# Annotated changes to a nanobody against a copper-binding protein

The target is a copper-binding protein from Pseudomonadota: MGKPAAGQTVHMANGKVTTVDTGTNVVTLAHEPVKSLNWPVMTMGFQVKDKMLLDKLIVGKTVDFEFTQAAKGYVITNE

The starting binder is a nanobody, numbered sequentially along its chain: QVQLVESGGGSVQAGGSLRLSCAASGNVSDLKQMGWFRQGPGKEREGVASIILRSGKPYYTDSVKGRFTISQDNAKNTIYLQMNSLKPEDTAMYFCAGATFEFYGHIYEQFYSYWGRGTQVTVSS

The predicted pose of the binder on its target:
């Protein structure tokens, strides 16, 4: 499902969905600071591998979500 | 892995122009964003400009707006920094950097995973 691999750190965030690219499965969110990573307020792209999660991420919606760091960016694992 | 190689640095008098190039090789499809950073004498490294490779959308730090232009040639896996109206305070080692995801509005050094060795730009008064 959208659960992270064993041993990965899960980060929690809150943000507004600004774009969804179904061709690349990348969702852009304008998110509040992420304390676990010392990230400021910013807008960035996240990979979404789970189609059910992708369908829940609707432009204009503010969501609480979980993500992990991958080799080439960040992957949403739960909403 | 991605390798980044800068070129085009050199010495120029104030008011002059230089064009930097940064060629990417290796797993270049991993790159989603590239940018330029600089480190002047006795200063911390700072972001200069960035570009989102799929759209060509640029971002600039305030001190270079209107003078510098970042651009890309995706067929050559290369970005450029056209530097006009150069000032002595632009003197720095300029680094090309690459990131594997897109982020907007600001140039955040911590998100760039690949770095070139730098090219020196020296602007004399």
């Amino acid at each position: 499902m959208g659960k992270p691999a064993a041993g990965q750190t899960v980060h929690m965030a809150n943000g507004k969905v600004t774009t969804v690219d179904t061709g690349t499965n990348v969702v852009t969110l304008a998110h509040e600071p992420v304390k676990s990573l010392n990230w400021p307020v910013m807008t960035m792209g996240f990979q979404v591998k789970d189609k059910m999660l992708l369908d829940k991420l609707i432009v204009g919606k503010t969501v609480d979500f979980e993500f992990t760091q991958a080799a080439k960016g960040y992957v949403i694992t739960n909403e | 892995q991605v390798q980044l190689v800068e070129s085009g640095g050199g010495s120029v008098q104030a008011g002059g122009s230089l064009r930097l190039s940064c060629a990417a090789s290796g797993n270049v499809s991993d790159l989603k964003q590239m940018g330029w950073f600089r480190q002047g004498p006795g200063k911390e490294r700072e972001g200069v400009a960035s570009i989102i490779l799929r759209s060509g959308k640029p971002y600039y730090t305030d001190s270079v707006k209107g003078r510098f232009t970042i651009s890309q040639d995706n067929a050559k896996n290369t970005i450029y920094l056209q530097m006009n109206s150069l000032k002595p305070e632009d003197t720095a080692m300029y680094f090309c950097a690459g990131a594997t995801f897109e982020f907007y509005g600001h140039i955040y050094e911590q998100f760039y995973s690949y770095w070139g060795r730098g090219t020196q730009v020296t602007v004399s008064s």

All structures and effects on binding described here come from computation, not from experiment.

## D30->S, Y104->W and F111->Y

Together, D30->S, Y104->W and F111->Y are predicted to weaken binding greatly. In the starting binder, our first baseline, D30 in CDR1 forms a salt bridge with target K72. In CDR3, Y104 lies against target T28, T43 and M44, and F111 against target W39 and M42. The variant cannot be placed reliably on the target, and the loss cannot be assigned to any one change.

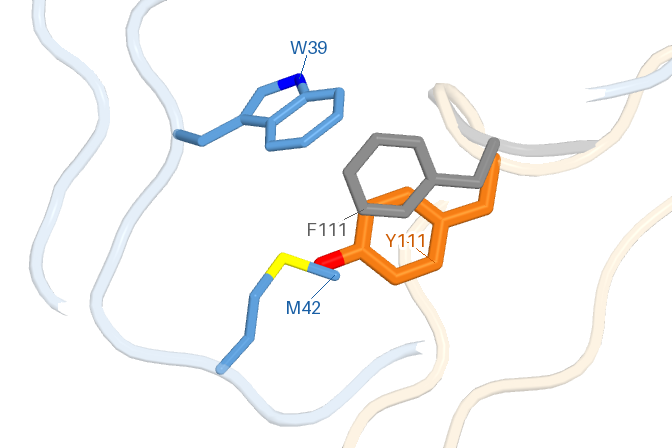
F111->Y overlaid on the baseline's pose, with the old side chain gray, the new one orange, and target W39 and M42 blue. Only one of the repeated predictions is pictured each time, with dashes for its possible hydrogen bonds; a bond that most other predictions lack is treated as absent in the text.

## Y104->G

Y104->G makes the nanobody a worse predicted binder. Besides its packing, Y104 shares a backbone hydrogen bond with target T43. Glycine could keep that bond in principle, so the cost may lie in the missing ring or a floppier loop, though no dependable structure confirms either.

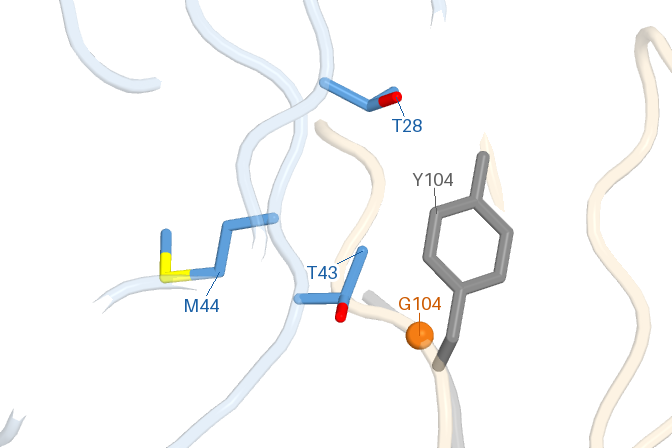
Y104->G beside target T28, T43 and M44.

## F101->S

Against the baseline, the F101->S variant loses on predicted affinity. F101, in CDR3, rests against target M44, G73 and Y74. The variant's binding geometry is uncertain, but a small polar serine probably cannot cover this largely hydrophobic patch as a phenyl ring does.

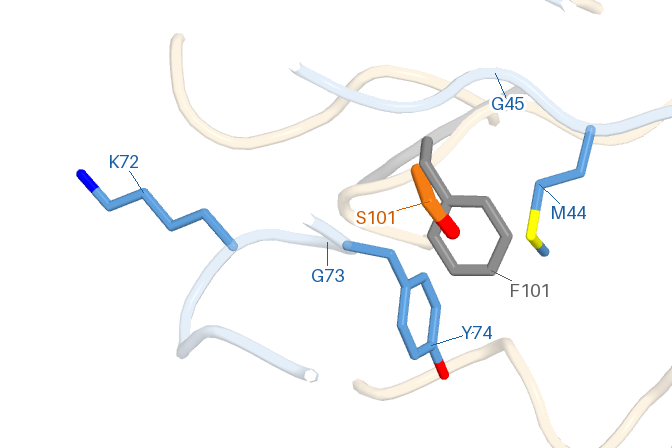
F101->S with target M44, G73 and Y74 among its neighbors.

## F101->I, E102->T and F103->H

Combining F101->I, E102->T and F103->H weakens modelled binding. Along with the F101 ring, this replaces binder E102, whose backbone hydrogen-bonds to that of target G45, and F103, which touches target M44. The new contacts are unresolved, but giving up two phenyl rings around one methionine is a plausible cost.

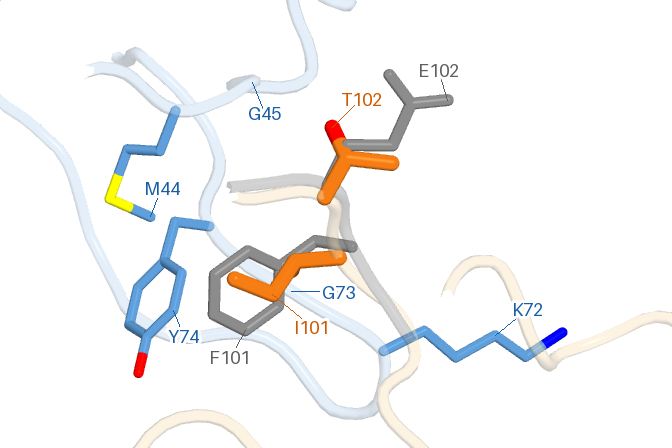
F101->I and E102->T near target M44, G45 and Y74.

## I52->G, F103->W and H106->P

With I52->G, F103->W and H106->P, the nanobody is predicted to bind better, and all three enter the baseline. In CDR3, H106 has no stable contact, whereas P106 meets target P40 and M42, and W103 keeps the contact with target M44. Position 52, in CDR2, makes no lasting contact in either form.

The neighbors adjust too. Binder F111 gains target M44, while D30 stops packing against target K72 and Y104 against target T43 and M44, although the salt bridge and backbone bond remain. Proline may help by adding nonpolar contact and stiffening the loop, but its share is not isolated.

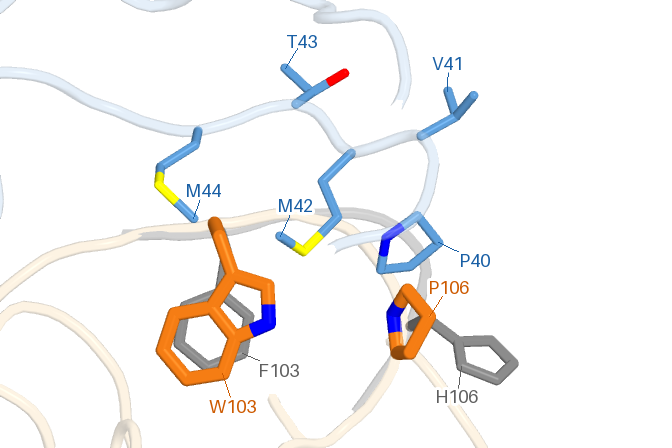
F103->W and H106->P along target residues P40 to M44.

## Y104->R, P106->M and Y108->S

The variant carrying Y104->R, P106->M and Y108->S loses heavily to the baseline on computed affinity. Binder P106 and Y108, both in CDR3, cover target P40 and M42 in the baseline, while Y104 bonds to the target T43 backbone. No reliable arrangement emerges for the variant. Replacing three rings with flexible or small side chains may cost both packing and loop shape.

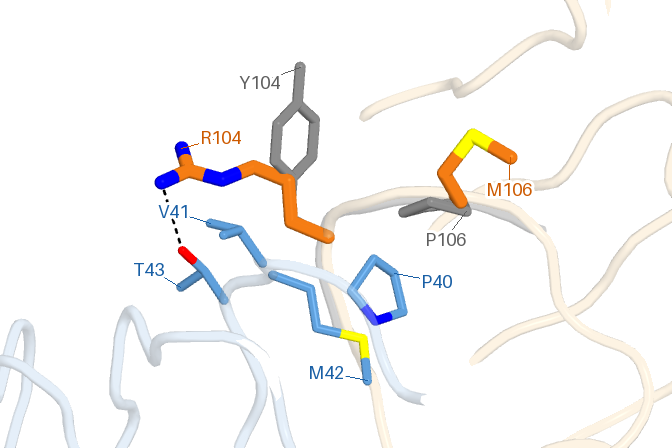
P106->M and Y104->R beside target P40, V41, M42 and T43.

## Y108->M

Y108->M strengthens predicted binding and is carried forward. Methionine touches the same target residues as tyrosine, P40 and M42. Meanwhile, binder W103 gains contact with target M42 and P106 loses it. Since this change stands alone, it earns the credit: a flexible, nonpolar side chain may fit this surface more easily than a bulky phenol.

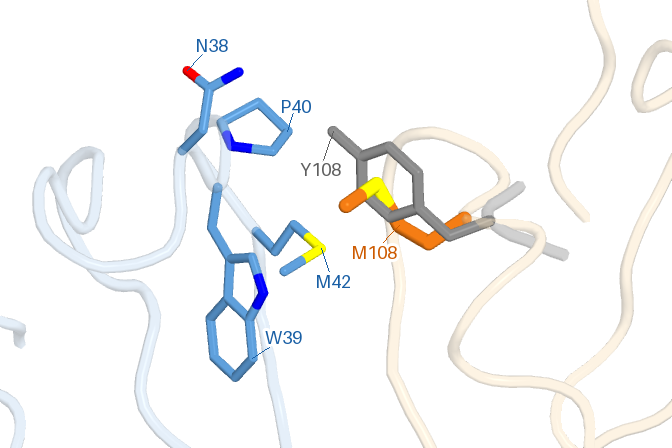
Y108->M beside target N38, W39, P40 and M42.

## F101->R, Y104->S and Q110->N

F101->R, Y104->S and Q110->N are expected to make the nanobody bind far worse. Q110, in CDR3, has no persistent target contact, but the other two positions have each already suffered from losing a ring. The variant's placement is unclear, though a charged arginine seems poorly suited to the patch at target M44 and Y74.

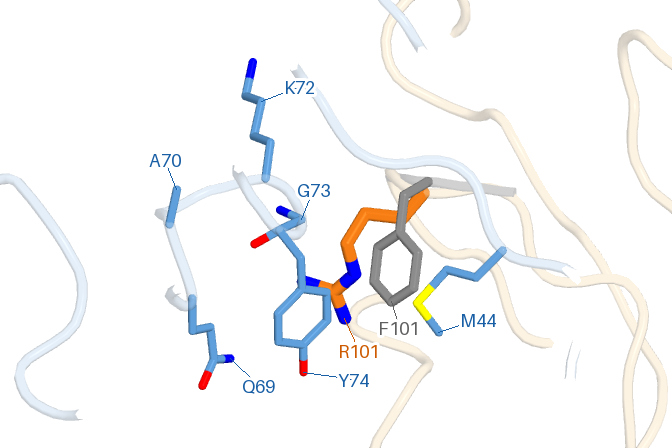
F101->R overlaid on the baseline's pose, near target M44, K72, G73 and Y74.

## F101->M

Against the baseline, F101->M loses by a wide margin on predicted affinity. Methionine still reaches target M44 and Y74 but misses G73. Binder T100 also loses its hydrogen bond to the target K72 backbone, and a new contact between binder F111 and target Y74 does not compensate. Hydrophobicity alone appears insufficient here, and the flat ring may also help position its neighbors.

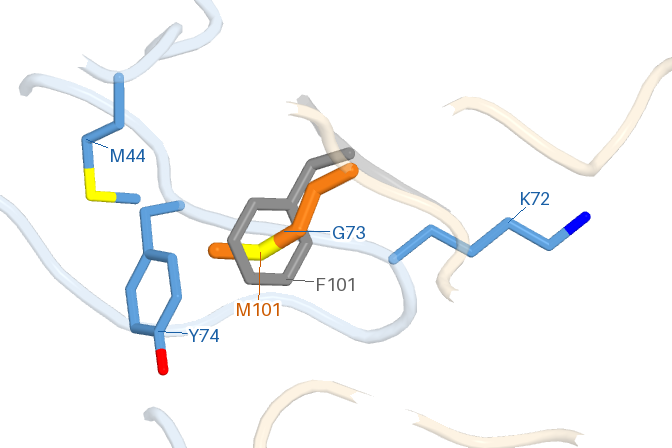
F101->M beside target M44, K72, G73 and Y74.

## T100->P

T100->P leaves modelled binding about unchanged, so the baseline keeps threonine. At this CDR3 position, proline still lies against target K72 but makes no hydrogen bond to its backbone. Either that bond contributes little, or proline's rigidity offsets its loss.

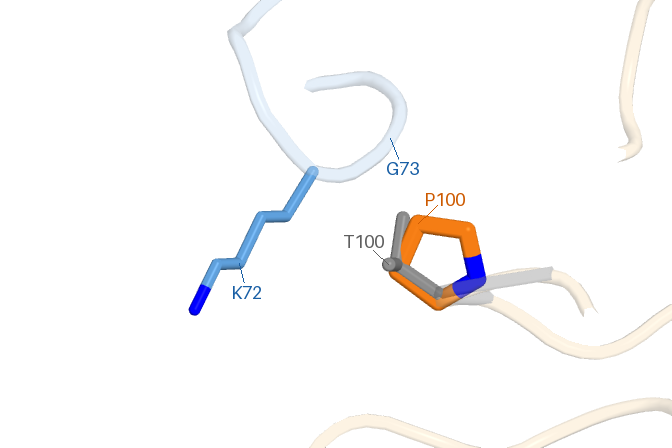
T100->P next to target K72 and G73.

## T100->E, F101->A and F111->W

With T100->E, F101->A and F111->W, the nanobody is predicted to bind far worse. Alanine removes the F101 ring, while tryptophan enlarges a side chain already fitted against target W39, M42 and M44. Glutamate might seem a natural partner for target K72, but there is no trustworthy structure to show such a pairing.

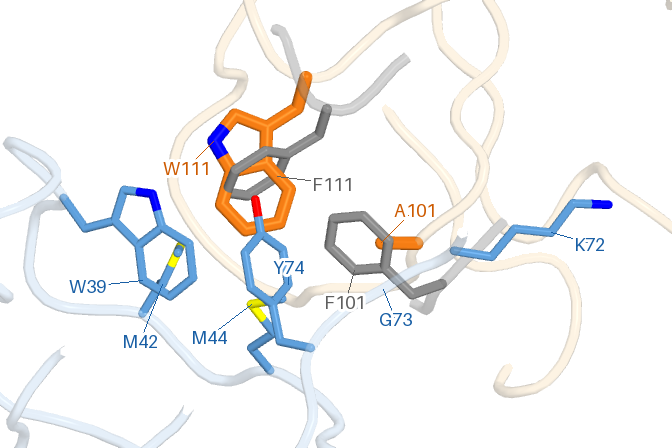
F111->W and F101->A near target W39, M42, M44 and Y74.

## Y104->W, P106->R and F111->W

The Y104->W, P106->R and F111->W variant falls far below the baseline on computed affinity. All three side chains grow, and arginine brings a charge where binder P106 meets target P40. Crowding is a reasonable guess, although the new contacts cannot be established.

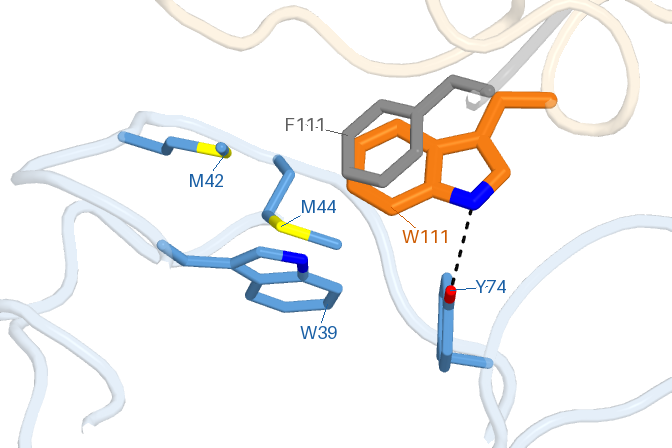
F111->W among target W39, M42, M44 and Y74.

## T100->E, M108->L and F111->V

Together, T100->E, M108->L and F111->V sharply weaken predicted binding. Leucine branches where binder M108 lies along target P40 and M42, and valine probably cannot span target W39, M42 and M44 as F111 does. With no settled geometry, these effects cannot be separated from the new charge at binder position 100.

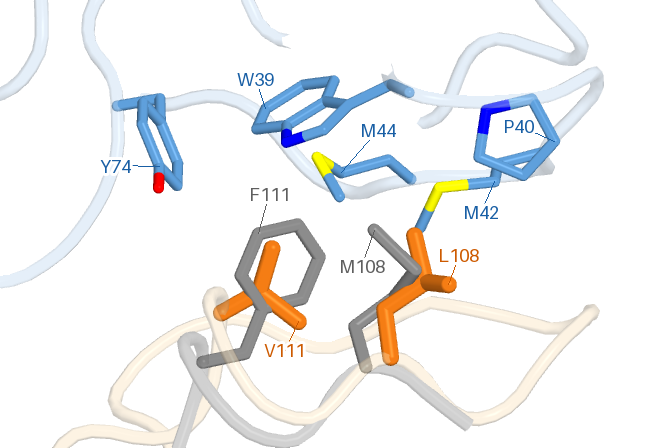
M108->L and F111->V near target W39, P40, M42 and M44.

## W103->Y

W103->Y makes the nanobody bind worse in the prediction. Both side chains touch target M42 and M44, so the contacts alone do not explain the loss. One possibility is that tyrosine's hydroxyl is unwelcome beside the two methionines.

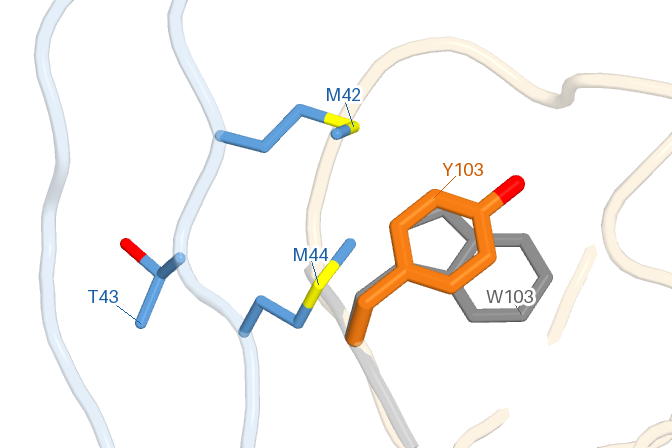
W103->Y beside target M42, T43 and M44.

## G52->I, W103->F and Y104->F

Against the baseline, the G52->I, W103->F and Y104->F variant loses on modelled affinity. The first two changes restore starting residues. Binder position 52 still has no stable contact, F103 retains target M42 and M44, and F104 keeps the backbone bond to target T43. These unchanged partners leave the decline unexplained.

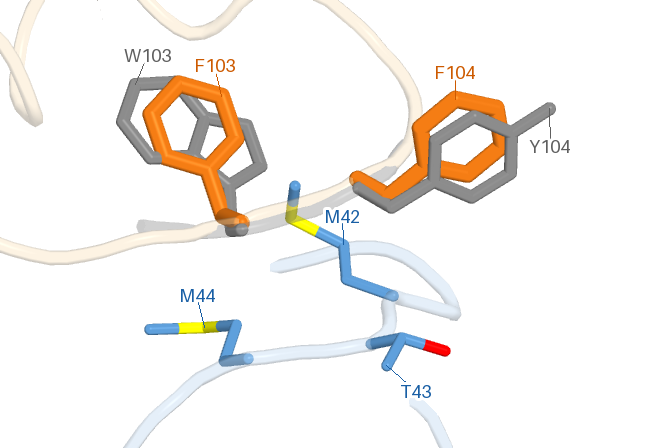
W103->F and Y104->F alongside target M42, T43 and M44.

## D30->R, F101->L and F111->G

D30->R, F101->L and F111->G are predicted to weaken binding severely. Arginine reverses the charge that pairs with target K72, and the other changes remove two rings that contact target M44 and its surroundings. Any of these could hurt, and the modelled complex is too uncertain to distinguish them.

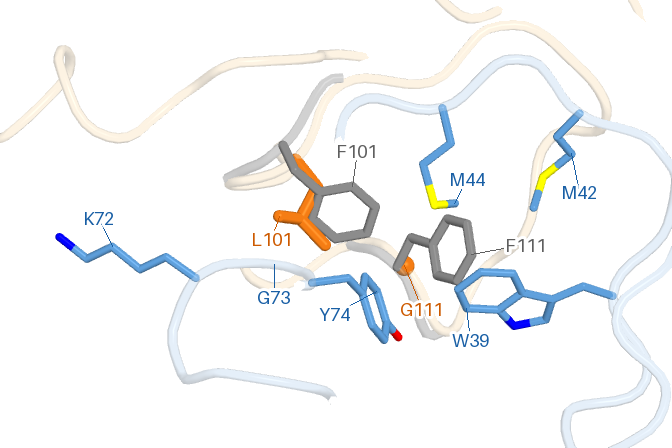
F101->L and F111->G overlaid on the baseline's pose, near target W39, M42, M44 and Y74.

## Q33->A, E102->P and W103->I

Q33->A, E102->P and W103->I make the nanobody a better predicted binder, and this variant becomes the baseline. P102 keeps the backbone hydrogen bond with target G45, presumably through its carbonyl since proline has no amide hydrogen, and adds packing against target V26 and G45. I103 only grazes target M42 and T43, giving up tryptophan's firmer contact with M42 and M44, while binder P106 regains target M42. Position 33, in CDR1, has no consistent contact before or after.

Proline's added packing and rigidity may outweigh the reduced contact at position 103, but the gain belongs to the three changes together.

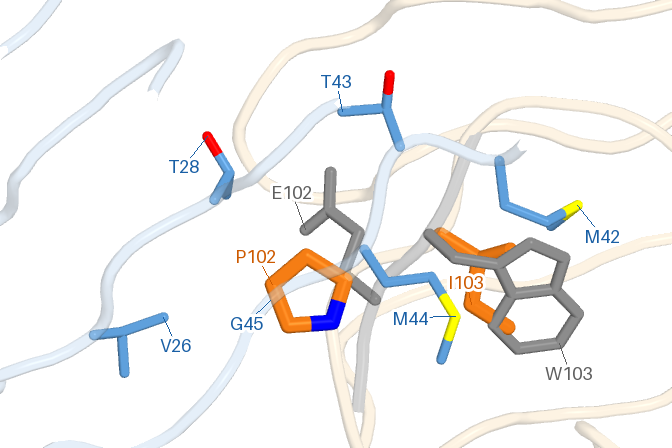
E102->P and W103->I near target V26, M42, T43, M44 and G45.

## D30->R, P106->L and M108->F

The D30->R, P106->L and M108->F variant loses heavily to the baseline on predicted affinity. In the baseline, D30 both touches and forms a salt bridge with target K72, P106 meets target P40 and M42, and M108 touches target P40. The variant has no dependable placement, but charge repulsion and extra bulk around P40 are plausible causes.

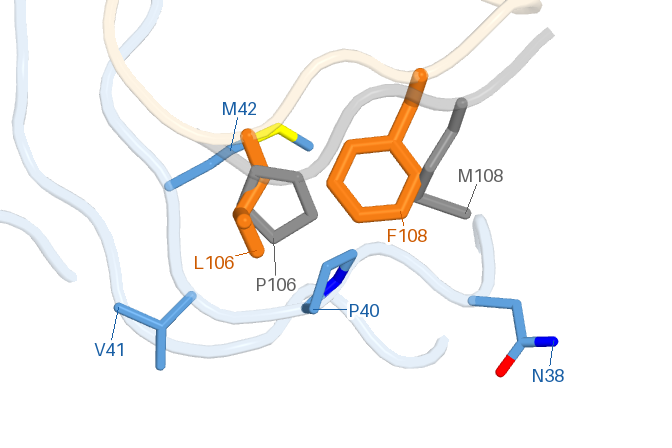
P106->L and M108->F beside target N38, P40, V41 and M42.

## The resulting design and what the target favors

The best design overall carries Q33->A, I52->G, E102->P, F103->I, H106->P and Y108->M. It is predicted to bind far better than the starting nanobody, and its interface is modelled with confidence.

Its sequence is: QVQLVESGGGSVQAGGSLRLSCAASGNVSDLKAMGWFRQGPGKEREGVASIGLRSGKPYYTDSVKGRFTISQDNAKNTIYLQMNSLKPEDTAMYFCAGATFPIYGPIMEQFYSYWGRGTQVTVSS

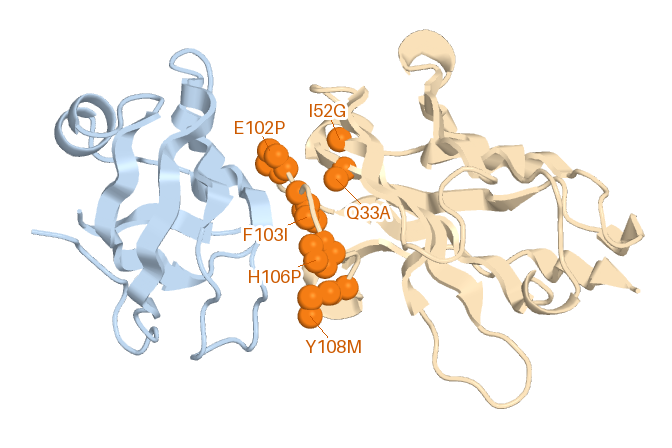
The whole final complex, with the target pale blue, the binder pale orange, and side chains that differ from the start as orange spheres.

The predictions favor a CDR3 that covers the nonpolar surface around target W39, P40, M42, M44 and Y74. The clearest preference is for phenylalanine at binder position 101, where both serine and methionine fall short. Binder F111 covers target W39, M42 and M44, and every variant replacing it fares far worse, although always with other changes present. At position 108, methionine is preferred to tyrosine.

They also favor backbone hydrogen bonds from binder positions 102 and 104 to target G45 and T43, with tyrosine kept at 104. Prolines at 102 and 106 add compact packing, though each arrives within a group of changes. Position 103 need not be aromatic, at least alongside P102 and A33, and position 100 accepts threonine or proline. Outside CDR3, the final model pairs binder D30 with target K72 and binder R54, in CDR2, with target D21; neither salt bridge is tested alone.

The predictions argue against removing the ring at binder position 101 or 104. Less directly, they discourage resizing F111, reversing the charge at D30, and bringing charged or bulkier side chains onto the target's P40 and M42 patch.